Client: The target is a restriction endonuclease type IV Mrr domain-containing protein from Micrococcales, possibly just one domain of it.

Target sequence: MTAPTRTIVVEPARSRFPDDSIESGMLRALGAQLRQELTPASITVDEQTRFEVEGAARDGSVFVQLVGNTGEFKSAHRNRVTANLFKLAWVKQALFPEARLALCITPTVAKAFVPNGWTTVATRDLGVEVLLYDVDSQTLSTLHDGDTSASPGTTPAHRP

Starting minibinder: MKVPKVKASSSNIREVLREFYRRFYRLLRRRPSSSSSVRLEYEGPNFRLIAEESGGRLIFIIQ

Predicted structure:
């Protein structure tokens, strides 16, 4: 029995976000908190399957996805959360089992995370850290997650 | 010379991969400069692992 060969290549990708976009602000705030530069990356698996992540640490230790919607909360925003959770879960489960996963959201999108809601439970069980980005102040905070222990905090980010 | 050994009795590829990635991340954080490349290899009876970071490009191979 031989395990199938798997080749995973991670390369920097060109940012698709304007410098003054919400998403660029999210990446800067996350990078400052994690003390690691986070940039878009292209991931190629077995020279066949190519996809991008919106933020990755250079060493493959952190992967992040961003949901920067503002205004009224809509069901489409919940769908984006779910799609991003699926991508992050697959990256960790199949490609980078020791990586940290984060989802960065706006106050609008945070409404997808009601206490004891399935999205909240699933995010915790998948080990995805959820960080709230305040667009006006350009600062991050921990999303209120009730009793989740998936990420007691951005421990590396508390390092001076 | 040698990668610090995962216990010889471990035949679970998932356990070996976990330790291999942890070792690789540690090497990357301790390298002398960001321009230095880092490579780690493991050759076992049932599979081979290679990880390399050079010039911003990260490659993992599992065989």
């Amino acid at each position: 029995m031989t395990a199938p060969t798997r080749t995973i290549v991670v390369e920097p990708a060109r940012s698709r976000f304007p410098d003054d976009s919400i998403e660029s602000g999210m990446l800067r705030a996350l990078g400052a908190q994690l003390r690691q530069e986070l940039t878009p990356a292209s991931i190629t698996v077995d020279e066949q399957t190519r996809f991008e992540v919106e933020g990755a640490a250079r060493d493959g230790s952190v992967f992040v996805q961003l949901v920067g919607n503002t205004g009224e909360f809509k069901s489409a925003h919940r769908n984006r959360v779910t799609a991003n959770l699926f991508k992050l879960a697959w990256v960790k489960q199949a490609l980078f089992p020791e990586a940290r996963l984060a989802l960065c959201i706006t106050p609008t999108v945070a409404k997808a995370f009601v206490p004891n809601g399935w999205t909240t439970v699933a995010t915790r069980d998948l080990g995805v850290e959820v960080l709230l980005y305040d667009v006006d102040s350009q600062t991050l905070s921990t999303l209120h997650d009730g009793d989740t222990s998936a990420s007691p905090g951005t421990t590396p980010a508390h390092r001076p | 010379m040698k990668v610090p050994k995962v216990k010889a009795s471990s035949s679970n590829i998932r356990e070996v991969l976990r330790e291999f990635y942890r070792r690789f991340y540690r090497l990357l954080r301790r390298r002398p400069s960001s321009s230095s490349s880092v490579r780690l290899e493991y050759e076992g009876p049932n599979f081979r692992l290679i990880a390399e970071e050079s010039g911003g490009r990260l490659i993992f191979i599992i065989q």

Consultant: All structures and outcomes here are computed predictions, with no experimental check.

Client: What does Y21→D do? In the binder's helix, Y21 packs against target F96, P97 and E98 and hydrogen-bonds to the L95 backbone.

Consultant: Predicted binding is reduced, and no reliable pose emerges. Aspartate probably cannot replace the ring's packing, and it brings a negative charge near target E98.

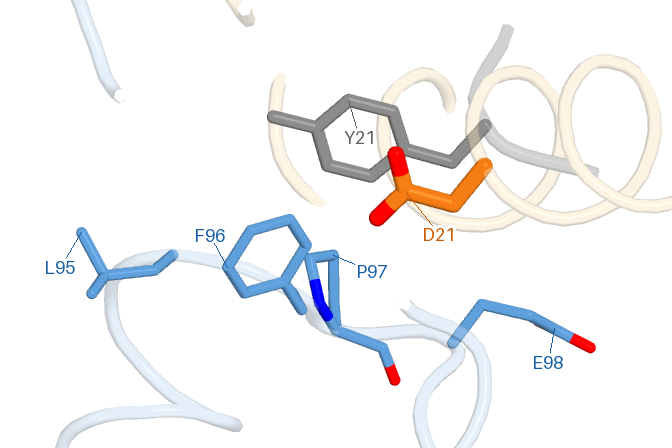
Y21→D beside target L95, F96, P97 and E98, with the old side chain gray, the new one orange and target residues blue. Only one of the repeated predictions is pictured each time, with dashes for its possible hydrogen bonds; a bond that most other predictions lack is treated as absent in the text.

Client: And R22→F + R57→S + L58→N + I61→V? R22 touches target E98. On the binder's last strand, R57 forms a salt bridge with target E11, L58 packs against V10 and F96, and I61 grazes R6 and T7.

Consultant: Predicted binding is essentially unchanged, so the parent sequence stays. The E11 salt bridge and position 22's contact disappear, but N58 keeps the backbone hydrogen bond to target V10. Strand pairing may matter more than these side chains.

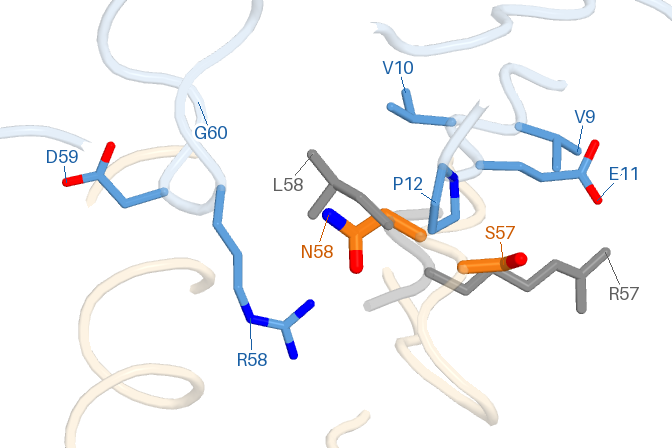
L58→N and R57→S near target V9, V10, E11 and P12.

Client: What about I13→V + R18→L + R31→P + Q63→T? R18 pairs with target E98, loop residue R31 sits near target R58, Q63 brushes A3 and T5, and I13 has no regular contact.

Consultant: The calculation disfavors this variant and cannot place it confidently. Losing R18's salt bridge is a plausible cause, though no swap is tested alone.

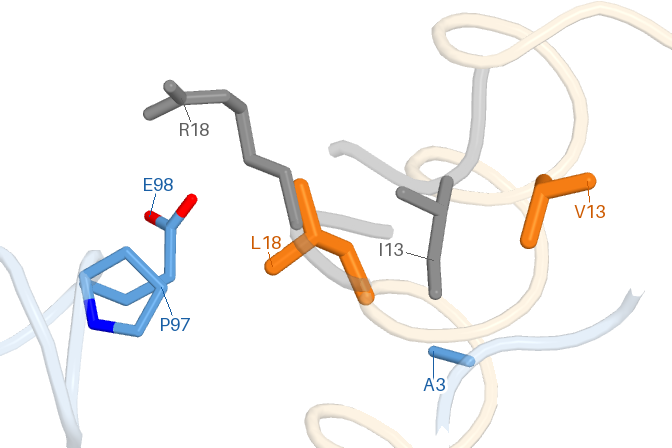
R18→L and I13→V with target A3, P97 and E98.

Client: Next is R18→Y + Y21→F + R22→H + L58→V. The first three contact target E98, with Y21 also bonding to L95, while L58 lies against target V10 and F96.

Consultant: This is expected to be a weaker binder, with no dependable pose. Removing both arginines and Y21's hydroxyl may strip too much polar contact from that patch.

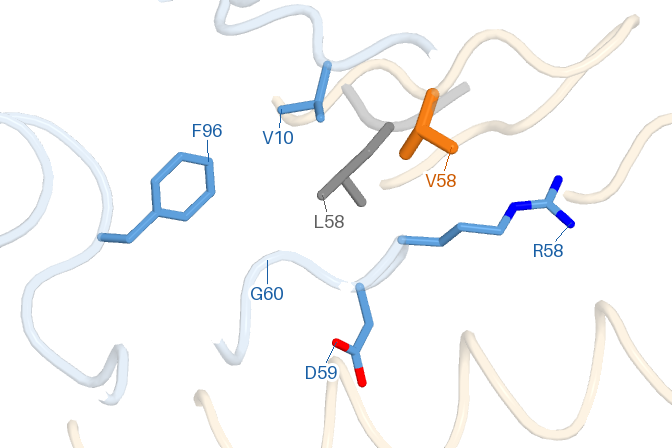
L58→V among target V10, R58, D59, G60 and F96.

Client: How does R29→H fare? This helix arginine only skims target D59.

Consultant: It is predicted to be tolerated, without a gain, and is not kept. H29 makes no lasting contact, but there was apparently little to lose.

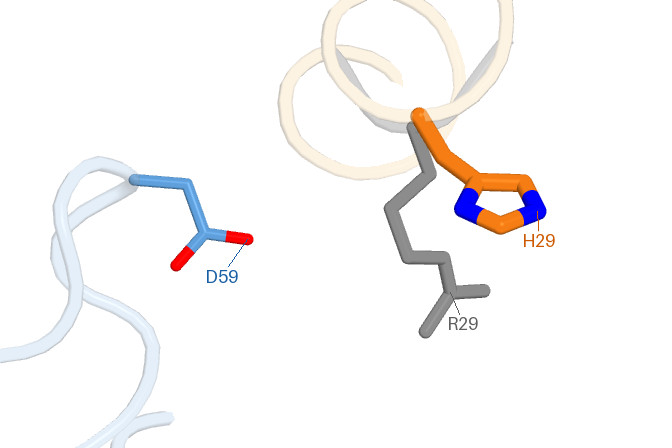
R29→H near target D59.

Client: And L17→R, at a helix position with no consistent target contact?

Consultant: The calculation favors it, and it enters the parent sequence. R17 packs against target P97 and hydrogen-bonds to the backbones of A94 and L95. Arginine's length likely lets it reach carbonyls exposed at the end of that target helix.

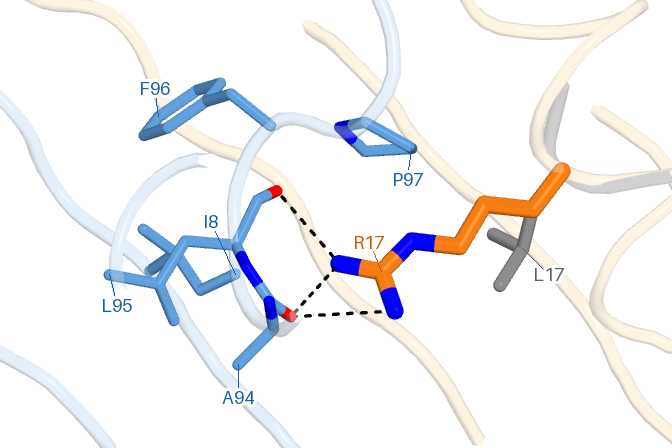
L17→R with target A94, L95, F96 and P97.

Client: What about I61→Y? I61 lightly touches target T5, R6 and T7.

Consultant: The swap is predicted to be damaging, leaving the pose uncertain. Those faint contacts don't explain it, though a bulky ring may fit poorly where isoleucine or valine can sit.

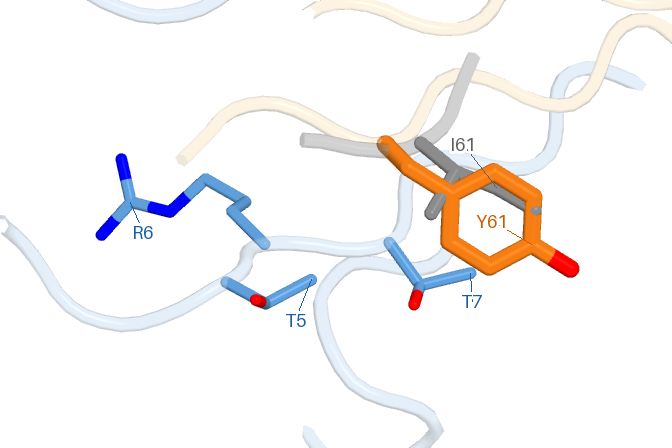
I61→Y beside target T5, R6 and T7.

Client: Consider R17→F + E53→Q + L58→F + I61→A. R17 bonds to target A94 and L95, E53 pairs with target R58, L58 packs against target V10 and D59, and I61 grazes the target strand.

Consultant: Predicted binding is greatly reduced, with no credible pose. Phenylalanine cannot make R17's hydrogen bonds and glutamine cannot form a salt bridge, so several losses may add up.

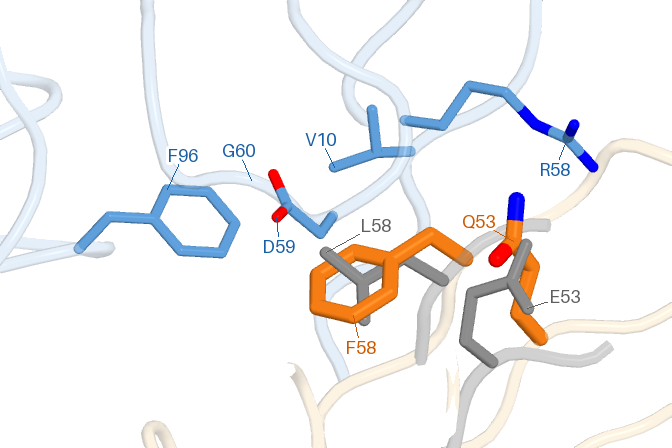
L58→F and E53→Q with target V10, R58, D59 and F96.

Client: And L28→V + I59→T? Binder L28 rests on target D59, and binder I59 on target V9.

Consultant: The pair is predicted to be advantageous and is carried forward. V28 still touches D59, while T59 only brushes target T7 to V9. Binder Y25 gains packing and R29 a salt bridge with D59, although S34 loses its bond to target R58. The smaller side chains may let the helix settle differently.

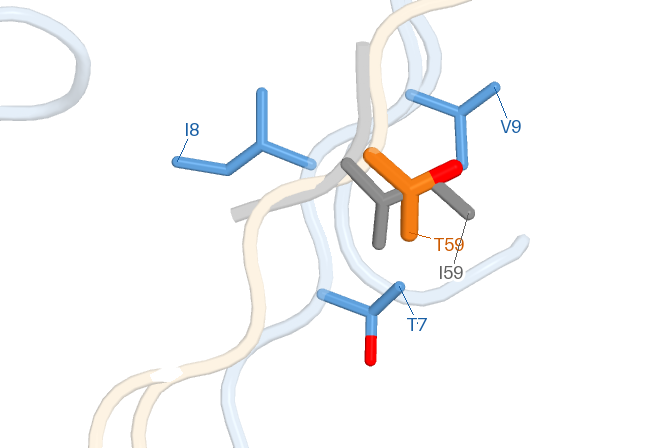
I59→T opposite target T7, I8 and V9.

Client: What happens with S34→P? That loop serine now has no stable contact.

Consultant: Predicted binding is improved, so the parent sequence takes the proline. P34 hardly touches target R58, but binder L58 and F60 gain packing on target F96 and I8, while R29's salt bridge and Q63's contact with T5 go. A stiffer loop may help indirectly.

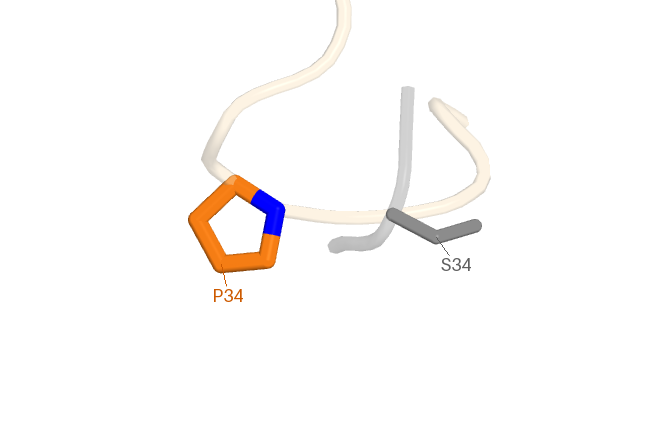
S34→P, with the old binder laid onto the new pose and no target residue close enough to draw.

Client: Then R22→A + R31→K + E53→D + F60→V? R22 and E53 form salt bridges with target E98 and R58, R31 lies near that same R58, and F60 packs against target I8 and F96.

Consultant: This variant is expected to be a weaker binder. Both salt bridges vanish, as does R17's bond to L95, while K31 and V60 keep their predecessors' contacts. Aspartate may be too short to pair with target R58, though the swaps cannot be separated.

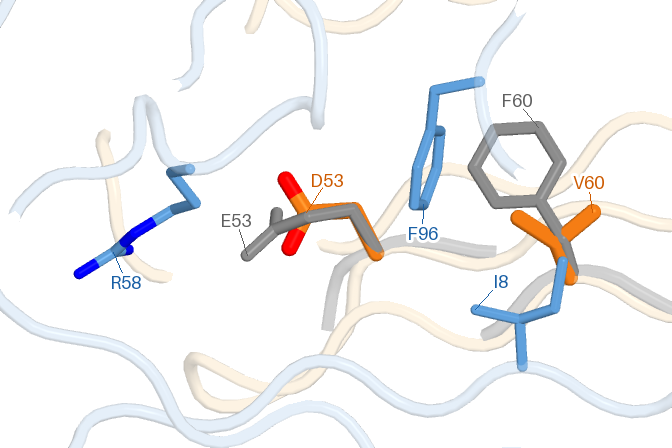
F60→V and E53→D with target I8, R58 and F96.

Client: What of R22→I + E53→R, at those same two salt bridges?

Consultant: They are disfavored by the calculation. I22 scarcely reaches target E98, and R17 loses its hydrogen bonds. R53 bonds to the backbone of target R58 but sets two positive charges together. Since R22 was replaced earlier without a net cost, the charge reversal is the likelier cause.

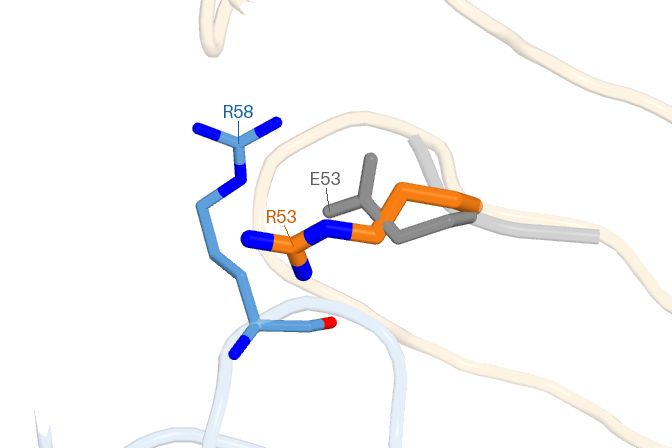
E53→R beside target R58.

Client: And I62→K? I62 packs against target R6 and shares a backbone hydrogen bond with it.

Consultant: Predicted binding is reduced. The backbone bond survives, but the packing goes. R17 and Y21 lose their bonds to the target backbone, despite new salt bridges from R17 and R29. Lysine probably makes a poor neighbor for the positive R6.

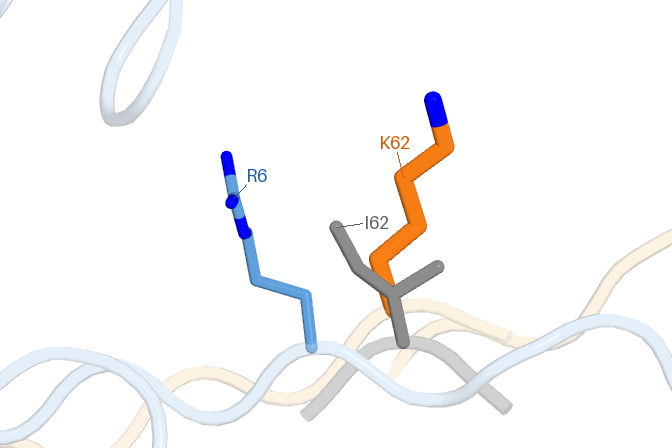
I62→K next to target R6.

Client: How about Y25→L + R31→F + R57→Q + F60→T? Y25 spans target D59, G60, S61 and E98, bonding to G60's backbone. R31 is near target R58, R57 pairs with E11, and F60 covers I8 and F96.

Consultant: The variant is predicted to be severely damaging, and its placement is unreliable. Losing two aromatic rings plausibly hollows out the interface, but neither is changed alone.

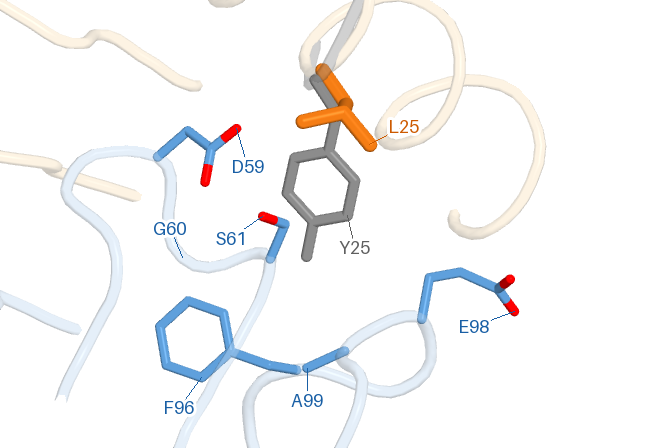
Y25→L, with the variant laid onto the earlier design's pose, near target D59, G60, S61 and E98.

Client: And K2→I + R14→E + L49→F + I62→F? Only I62 has a steady contact, with target R6.

Consultant: This is expected to be a stronger binder and becomes the parent sequence. F62 keeps the backbone bond and packing with R6, and the other three stay off the target. R17's bond to L95 and L58's packing on F96 are lost, so contacts don't explain the gain. A ring may suit arginine, or the binder's fold may benefit.

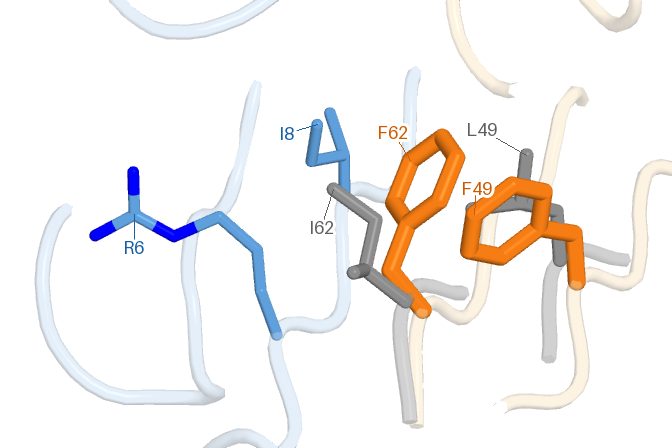
I62→F and L49→F with target R6 and I8.

Client: What about E19→R + Y21→E + S37→P + F47→Y? Only Y21 regularly contacts the target, along L95 to E98.

Consultant: The calculation strongly disfavors it and finds no convincing pose. As with aspartate, an acid replacing Y21 near target E98 is a likely cause, though the other swaps may contribute.

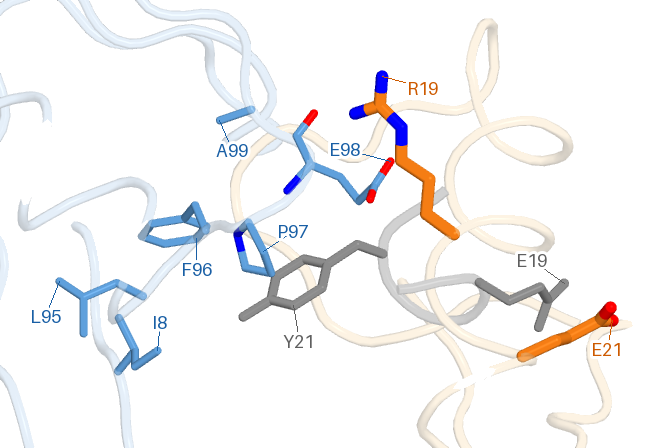
Y21→E and E19→R, with the variant laid onto the earlier design's pose, near target L95, F96, P97 and E98.

Client: Which design comes out best?

Consultant: The one carrying K2→I + R14→E + L17→R + L28→V + S34→P + L49→F + I59→T + I62→F. Its predicted binding is far better than the start's, and its interface is confidently modelled.

Final sequence: MIVPKVKASSSNIEEVRREFYRRFYRLVRRRPSPSSSVRLEYEGPNFRFIAEESGGRLTFIFQ

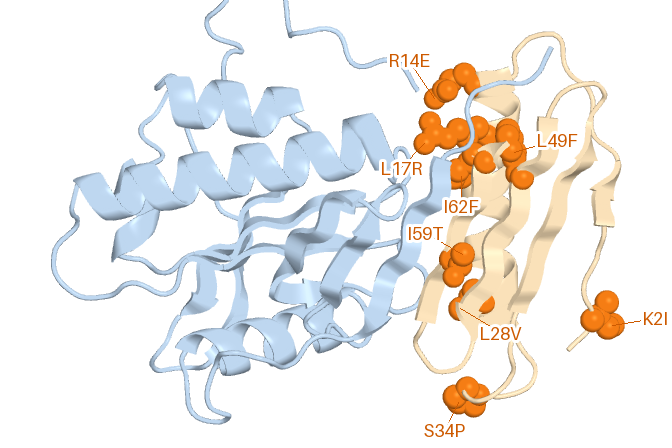
The final complex, with the target pale blue, the binder pale orange and side chains that differ from the start as orange spheres.

Client: So what does this target want?

Consultant: The predictions favor a strand whose positions 58, 60 and 62 pair through the backbone with target V10, I8 and R6, with hydrophobic side chains at 60 and 62. Alongside it, they favor a helix with tyrosines at 21 and 25, covering target L95 to E98 and D59 to S61. Arginines at 17, 18 and 22 meet target P97 and E98, although R17's backbone bonds do not persist in the final model. Glutamate at 53 suits target R58, and proline is favored at 34.

Positions 29 and 57 appear more forgiving. The predictions argue against acids at 21, tyrosine at 61, lysine at 62 and, less certainly, a positive charge at 53.